The binder covers a patch of the target where an exposed β-strand runs beside helices, a surface that mixes hydrophobic side chains with acidic ones. The target is a Campylobacter toxin of the RelE/ParE family, from a type II toxin-antitoxin system, and the binder is a minibinder of 63 residues.

The target's sequence: MNIILTEYFIESLGKIVDFIAKGSEARADKFADDVFAAIQSATFMPKKHRKNEFLGDENARDIIFKGYVITFCIKENELEVLEIFKENLPSFY

The starting binder: MSLKDRIKKALIENIEENGEGEPEIKKKDGLFFVEFPLEGYPVTIRAQTKERLKAVINYLLSP

Structure prediction before any mutation:
Amino acid sequence: MNIILTEYFIESLGKIVDFIAKGSEARADKFADDVFAAIQSATFMPKKHRKNEFLGDENARDIIFKGYVITFCIKENELEVLEIFKENLPSFY
Amino acid sequence: MSLKDRIKKALIENIEENGEGEPEIKKKDGLFFVEFPLEGYPVTIRAQTKERLKAVINYLLSP
Repeated sequence: MNIILTEYFIESLGKIVDFIAKGSEARADKFADDVFAAIQSATFMPKKHRKNEFLGDENARDIIFKGYVITFCIKENELEVLEIFKENLPSFY
Repeated sequence: MSLKDRIKKALIENIEENGEGEPEIKKKDGLFFVEFPLEGYPVTIRAQTKERLKAVINYLLSP
């Protein structure tokens, strides 16, 4: 299964990682490692994750991770990672 | 090692392997892609234009 990282996801992740790094570079590195590990883990059973309630797509799912949400879309043999955001702050604005 | 540094390392290895000194940019369905293995997993970076894809790659390759 191929992992597709969108431009928007990379940009969003970079902002979060940069913010954490201002307080602790070690915590930022650990966070980034955990995010990527969570995405890789999702390739095994992608449909077991929570349905995304903000998208109308049945194939959109959320990974819940330490107060963050990673949104991905399941296609034929692709897992498309769309965005990452803090659970209390939606990324569309 | 940061996520950016891990992606940078994988991109450099992929560029060295292709022998052209540049990332191979592919086009499909009006979108642009760079594909590479990241720590054993097939990963793709996607952008709407070639220029935006190059900008993301240059950011990832920067120190």

All structures and binding effects here come from computation, not from measurement. Each round mutates the working design, meaning the best binder so far, and only mutations that improve on it are carried forward.

Does arginine in place of Ala47, on the binder's third strand, give the target a stronger partner? The starting binder has no reliably modelled placement, so the alanine's contacts are unknown. The prediction is no, a weaker one. The placement stays uncertain with arginine, leaving no contacts to explain the loss.

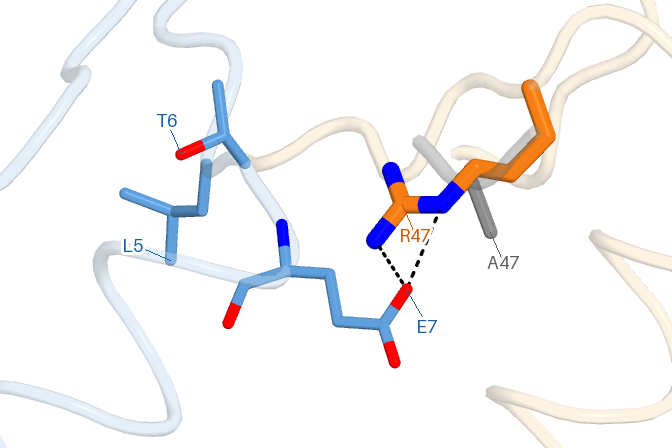
Arginine (orange) in place of Ala47 (gray), with target residues Leu5, Thr6 and Glu7 in blue. These views use one predicted model apiece and draw its polar contacts as dashes; the text counts only contacts that most of the models share.

Would glutamate in place of Lys50, in the second helix of that same unsettled binder, be expected to raise or lower binding? Raise it, most likely, and the mutation is kept. The binder now has a credible placement, although Glu50 makes no lasting contact with the target. Any benefit is presumably indirect, perhaps through the binder's own charge balance.

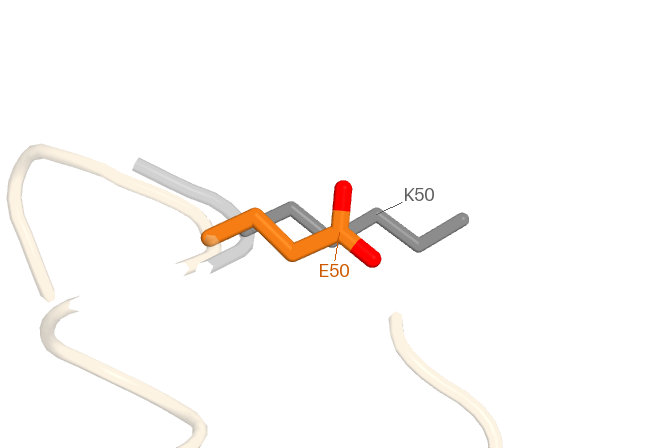
Glutamate in place of Lys50, with no target residue near enough to draw.

Leu3, in the binder's first helix, rests against the target's Ala32 and Phe36. Does phenylalanine in its place reduce affinity? No, predicted affinity seems steady, so leucine stays. The ring keeps both neighbours and also reaches the target's Leu13, a reminder that an added contact need not bring a gain.

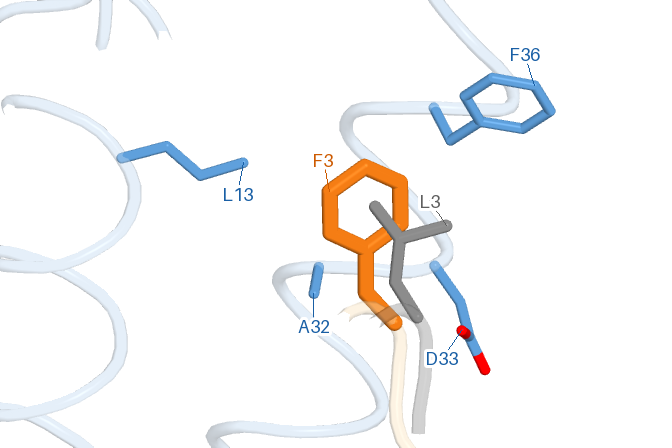
Phenylalanine in place of Leu3, with the target's Leu13, Ala32, Asp33 and Phe36.

Does the target get a stronger partner from glutamate in place of Pro37 together with lysine in place of Arg52? The proline, on the second strand, has no stable target contact, while the arginine, in the second helix, forms a salt bridge with the target's Glu7. Yes, the predicted partner is stronger, and both mutations join the working design. Lys52 preserves the bridge and Glu37 stays off the target, so the contacts neither explain the gain nor say which mutation earns it.

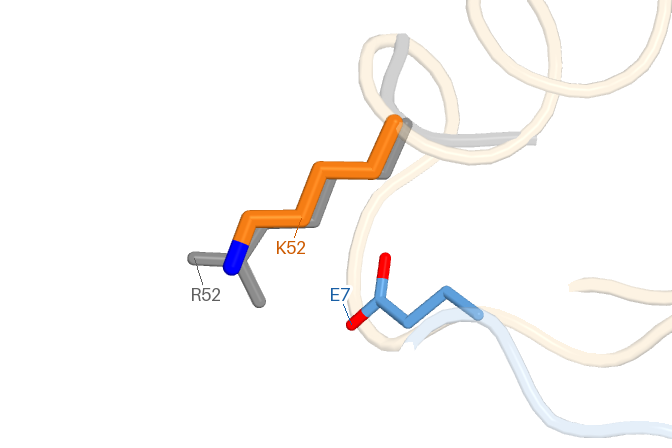
Lysine in place of Arg52, with the target's Glu7.

Binder Leu3 lies against the target's Ala32 and Phe36, and Val56, in the second helix, against its Ile10. Would methionine in place of Leu3, with leucine in place of Val56, raise or lower binding? Lower it, the prediction says. Leu56 still meets Ile10, but Met3 keeps only Phe36. Either the lost contact or the added bulk at position 56 could be responsible.

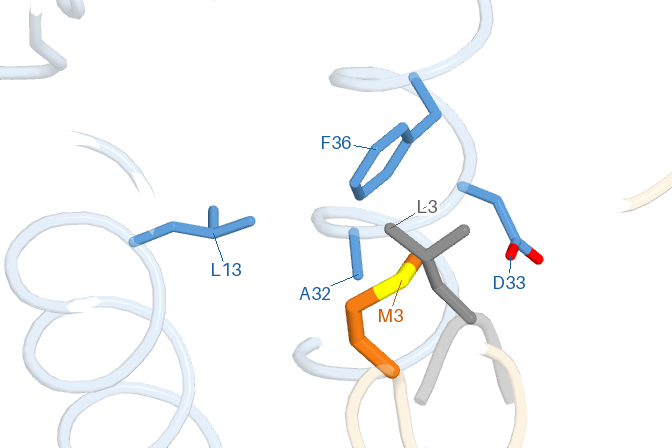
Methionine in place of Leu3, with the target's Leu13, Ala32, Asp33 and Phe36.

Does methionine in place of Leu38, a second-strand residue that presses on the target's Phe36, reduce affinity? Yes, computed affinity seems to decrease. Methionine touches the same ring, so the contacts alone give no reason. Perhaps branched leucine fits more snugly than a flexible chain that must give up more freedom to settle.

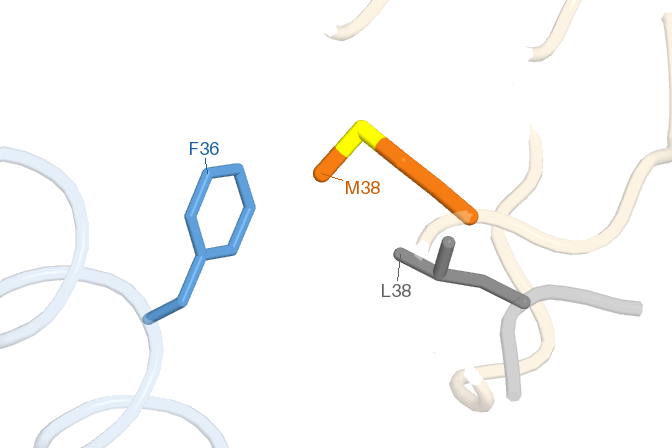
Methionine in place of Leu38, with the target's Phe36.

Glu39 sits in a binder loop with no regular hold on the target. Does aspartate in its place make a stronger partner? Yes, a stronger one is predicted, and the mutation is carried forward. Asp39 grazes the target's Phe36 and Gln40, and binder Val43 now settles against Phe36. The charge is the same, so the shorter side chain may let this region sit closer.

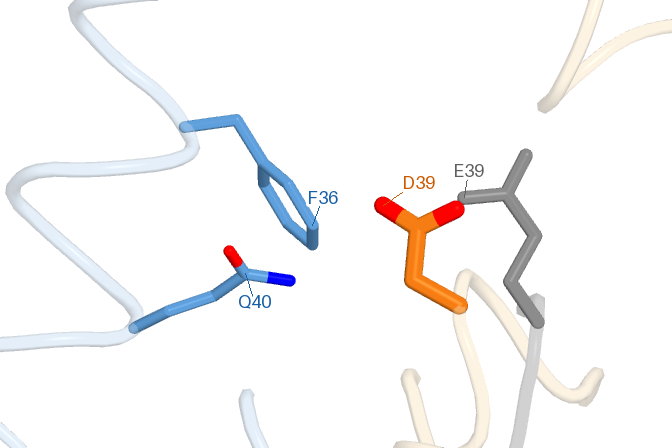
Aspartate in place of Glu39, with the target's Phe36 and Gln40.

Would binding rise or fall with phenylalanine in place of Leu3 and leucine in place of Ile57? Leu3 now touches the target's Ala32 and Phe36 and has a backbone hydrogen bond to its Asp33, while Ile57, in the second helix, has no steady contact. Binding is expected to fall. Phe3 meets the target's Leu13, Val17 and Phe36, giving up Ala32 and the hydrogen bond, and Leu57 stays off the target. Phenylalanine alone is neutral in an earlier design, so the cause may be Leu57, the pairing or the changed background.

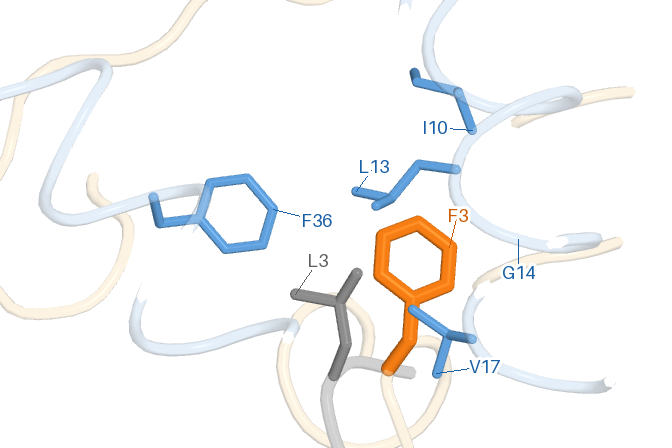
Phenylalanine in place of Leu3, the old binder overlaid on the new pose, with the target's Ile10, Leu13, Gly14, Val17 and Phe36.

Does aspartate in place of Phe33, a second-strand residue with no lasting target contact, reduce affinity? No, modelled affinity seems to increase, and the working design takes the mutation. The binder's new aspartate does not engage the target either, so the interface offers no explanation.

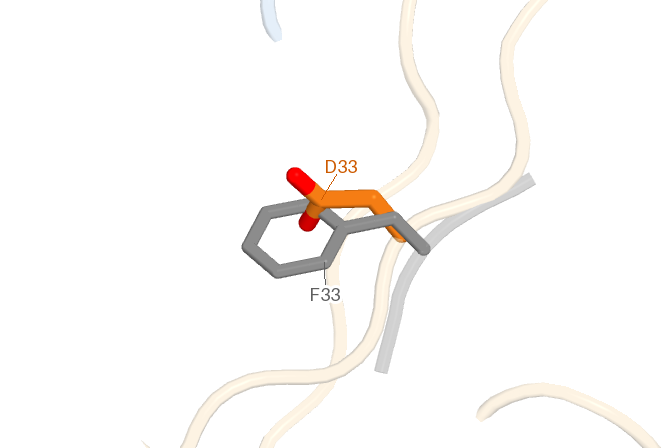
Aspartate in place of Phe33, with no target residue close enough to show.

With the binder now settled, its Ala47 lies against the target's Glu7. Would leucine in place of Ala47 be expected to raise or lower binding? Lower it, most likely. Leucine still touches Glu7, but binder Val56 loses the target's Glu7 and Ile10, and binder Leu60 loses Ile10 too. The larger side chain probably wedges the second helix away.

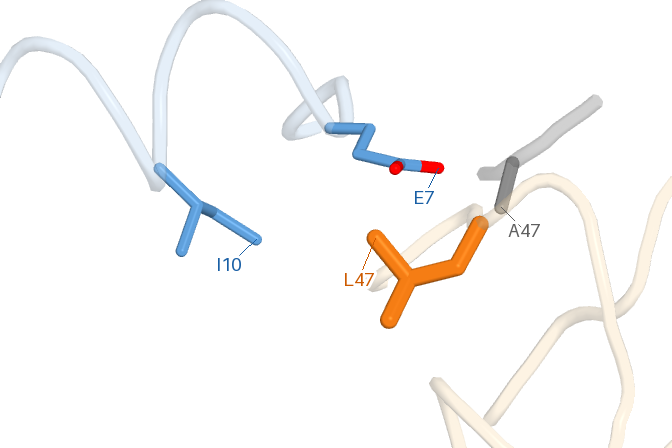
Leucine in place of Ala47, with the target's Glu7 and Ile10.

Next door, the loop residue Gln48 only brushes the target's Glu7. Should phenylalanine in its place raise or lower binding? Neither; predicted binding is about unchanged. The ring brushes Glu7 just as lightly, apparently finding no hydrophobic surface to use.

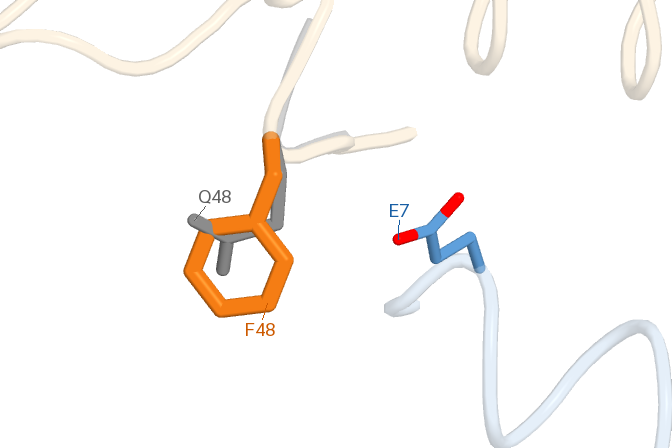
Phenylalanine in place of Gln48, with the target's Glu7.

Arg46, on the binder's third strand, makes backbone hydrogen bonds with the target's Leu5 and Glu7, leans on its Ile4, and forms a salt bridge with its Glu80 near the like-charged Lys75. Does glutamate in place of Arg46 reduce affinity? No, it seems steady in the model, and arginine stays. Glu46 keeps the backbone bonds and Ile4 and adds the target's Thr6, but now faces a like charge in Glu80. The backbone pairing probably matters most, and relief near Lys75 may offset the lost bridge.

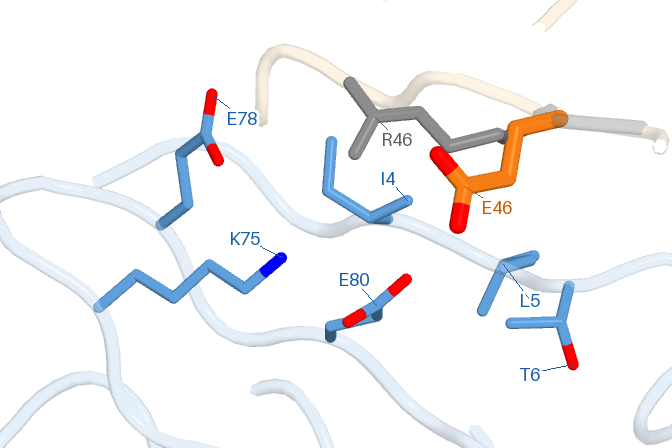
Glutamate in place of Arg46, with the target's Ile4, Leu5, Thr6, Lys75, Glu78 and Glu80.

Does aspartate in place of Arg6, together with methionine in place of Leu38, give the target a stronger partner? Arg6, in the first helix, forms a salt bridge with the target's Asp33, and Leu38 touches its Phe36. No, the predicted partner is far weaker. Asp6 puts a negative charge beside the target's Asp33, Met38 keeps Phe36, and binder Tyr41 loses the target's Ile3. Methionine alone is unfavorable in an earlier round, and turning attraction into repulsion plausibly adds to the damage, though that mutation is not tested alone.

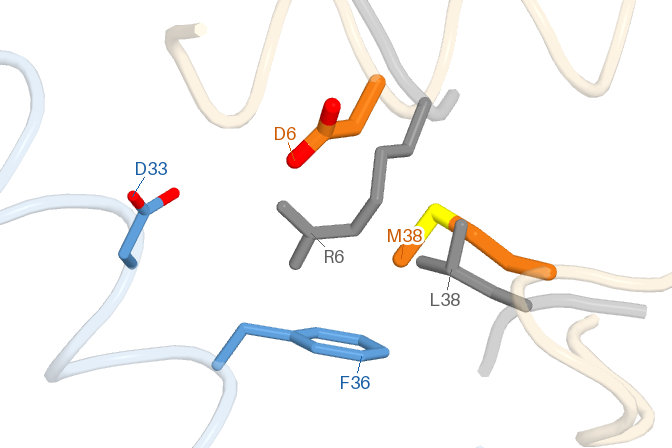
Methionine in place of Leu38 and aspartate in place of Arg6, with the target's Asp33 and Phe36.

Would lysine in place of Ala10, a first-helix residue with no stable target contact, be expected to raise or lower binding? Raise it, most likely, and it enters the working design. Lys10 finds no regular partner either. Longer-range attraction to the target's acidic surface is possible, but no contact demonstrates it.

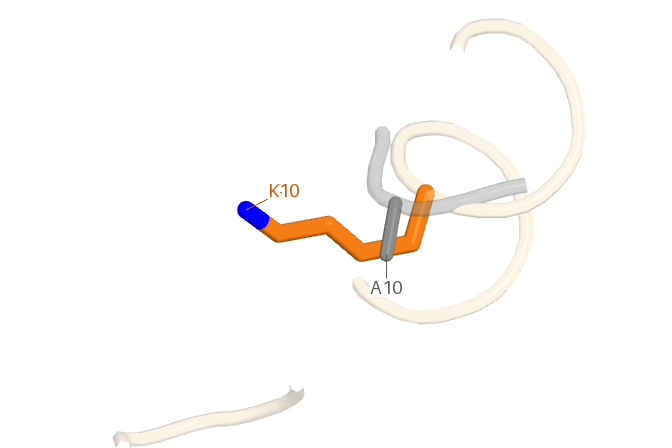
Lysine in place of Ala10, with no target residue near enough to draw.

Does proline in place of Gly19, a loop residue that does not engage the target, reduce affinity? No, computed affinity seems to hold. Proline also stays off the target, and the loop appears to tolerate its stiffer backbone without profiting from it.

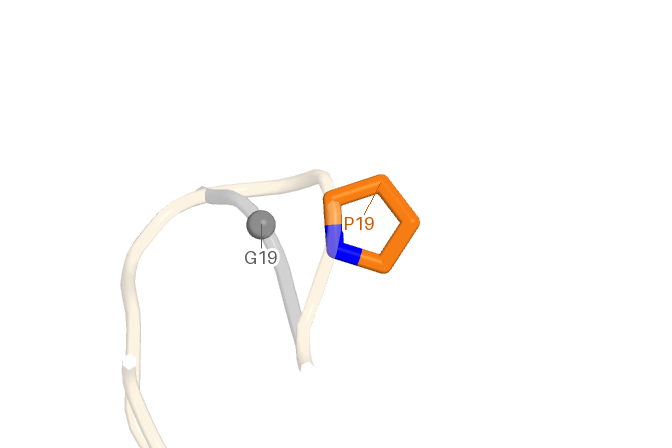
Proline in place of Gly19, with no target residue in drawing range.

Does glycine in place of Gln48, with its glancing touch on the target's Glu7, make a stronger partner? No, an equivalent one is predicted. Glycine loses even that touch. Since both a large ring and no side chain at all are neutral here, the position probably contributes little.

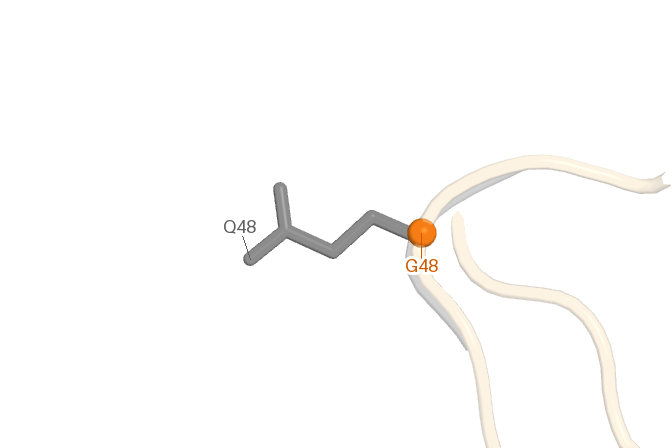
Glycine in place of Gln48, with no target residue close enough to show.

Would glutamate in place of Asp5, in the first helix, and serine in place of Thr49, in a loop, raise or lower binding? Both original residues lack steady target contacts. The pair would likely leave predicted binding unchanged. These conservative replacements also stay off the target, and although binder Arg46 no longer sits near the target's Lys75, no gain follows.

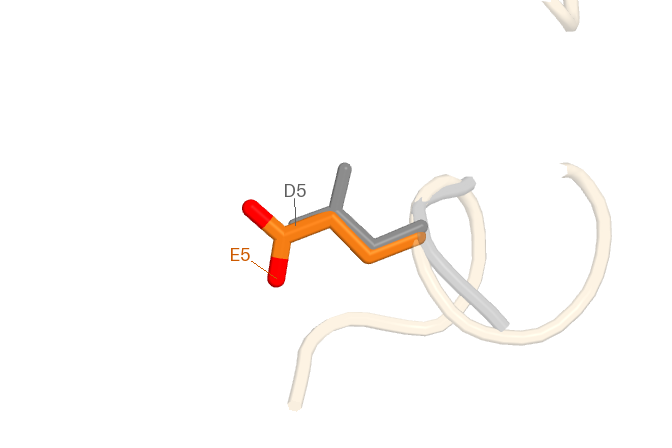
Glutamate in place of Asp5, with no target residue near enough to draw.

Leu60, in the binder's second helix, nestles against the target's Ile10. Does valine in its place reduce affinity? Yes, predicted affinity seems to drop. Valine scarcely reaches Ile10, and the binder also loses a hydrogen bond from Asp39 to the target's Gln40 and the salt bridge from Arg46 to its Glu80. Leucine's extra length may help seat the wider interface.

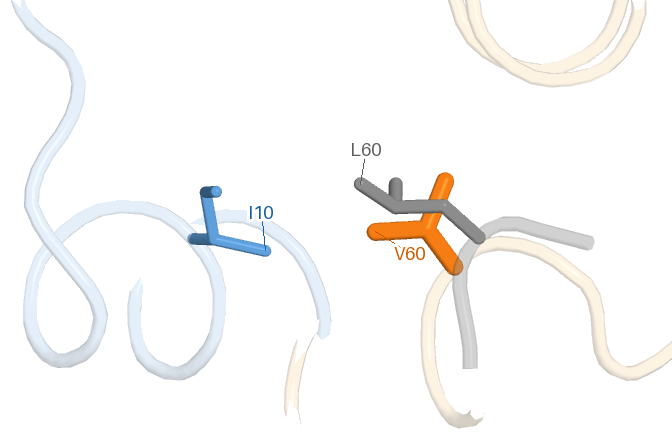
Valine in place of Leu60, with the target's Ile10.

Does lysine in place of Glu16, in the first helix, with serine in place of Thr49, give the target a stronger partner? Neither original residue holds on to the target. No, the model predicts an equivalent one. The new residues make no lasting contact either, suggesting that positive charge on this helix is not helpful everywhere.

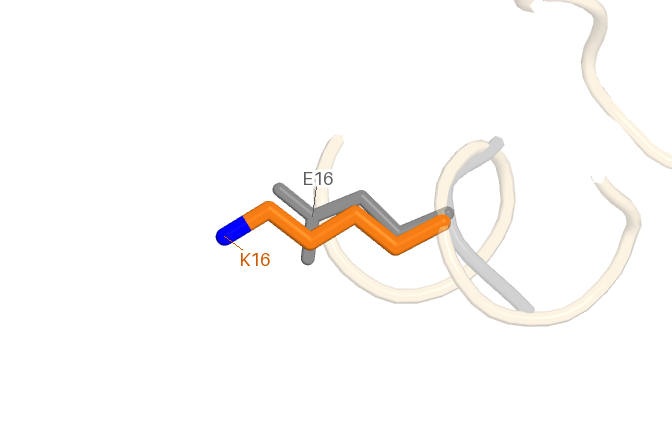
Lysine in place of Glu16, with no target residue in drawing range.

The best design overall is the one that gains Lys10, and it also carries Asp33, Glu37, Asp39, Glu50 and Lys52. It is predicted to bind far better than the starting binder, with a confidently modelled interface.

Its sequence: MSLKDRIKKKLIENIEENGEGEPEIKKKDGLFDVEFELDGYPVTIRAQTEEKLKAVINYLLSP

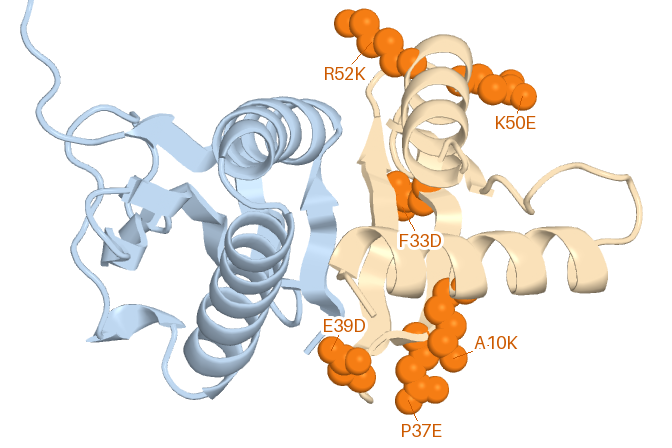
The whole final complex, with the target pale blue, the binder pale orange and the side chains that differ from the start as orange spheres.

What, then, does this target want from a binder? The predictions favor a strand that pairs with its own: binder Pro42, Thr44 and Arg46 make backbone hydrogen bonds along the target's Ile3, Leu5 and Glu7. Beside that strand they favor hydrophobic cover for two target residues, with binder Leu3, Leu38 and Val43 on Phe36, and binder Ile45, Val56, Tyr59 and Leu60 on Ile10. Shape appears to count, since leucine is preferred to methionine at 38 and to valine at 60, and small alanine fares best at 47.

Around the rim, the favored design offers positive side chains to the target's acids: Arg6 to Asp33, Lys52 to Glu7, Lys28 to Glu78, and the more replaceable Arg46 to Glu78 and Glu80. A short aspartate at binder position 39 hydrogen-bonds to the target's Gln40. Binder positions 10, 33 and 50 bring predicted gains without steady contact, so residues off the interface deserve attention too. The predictions argue against bulk at 47, a shorter side chain at 60, methionine at 38 and, probably, a negative charge at 6.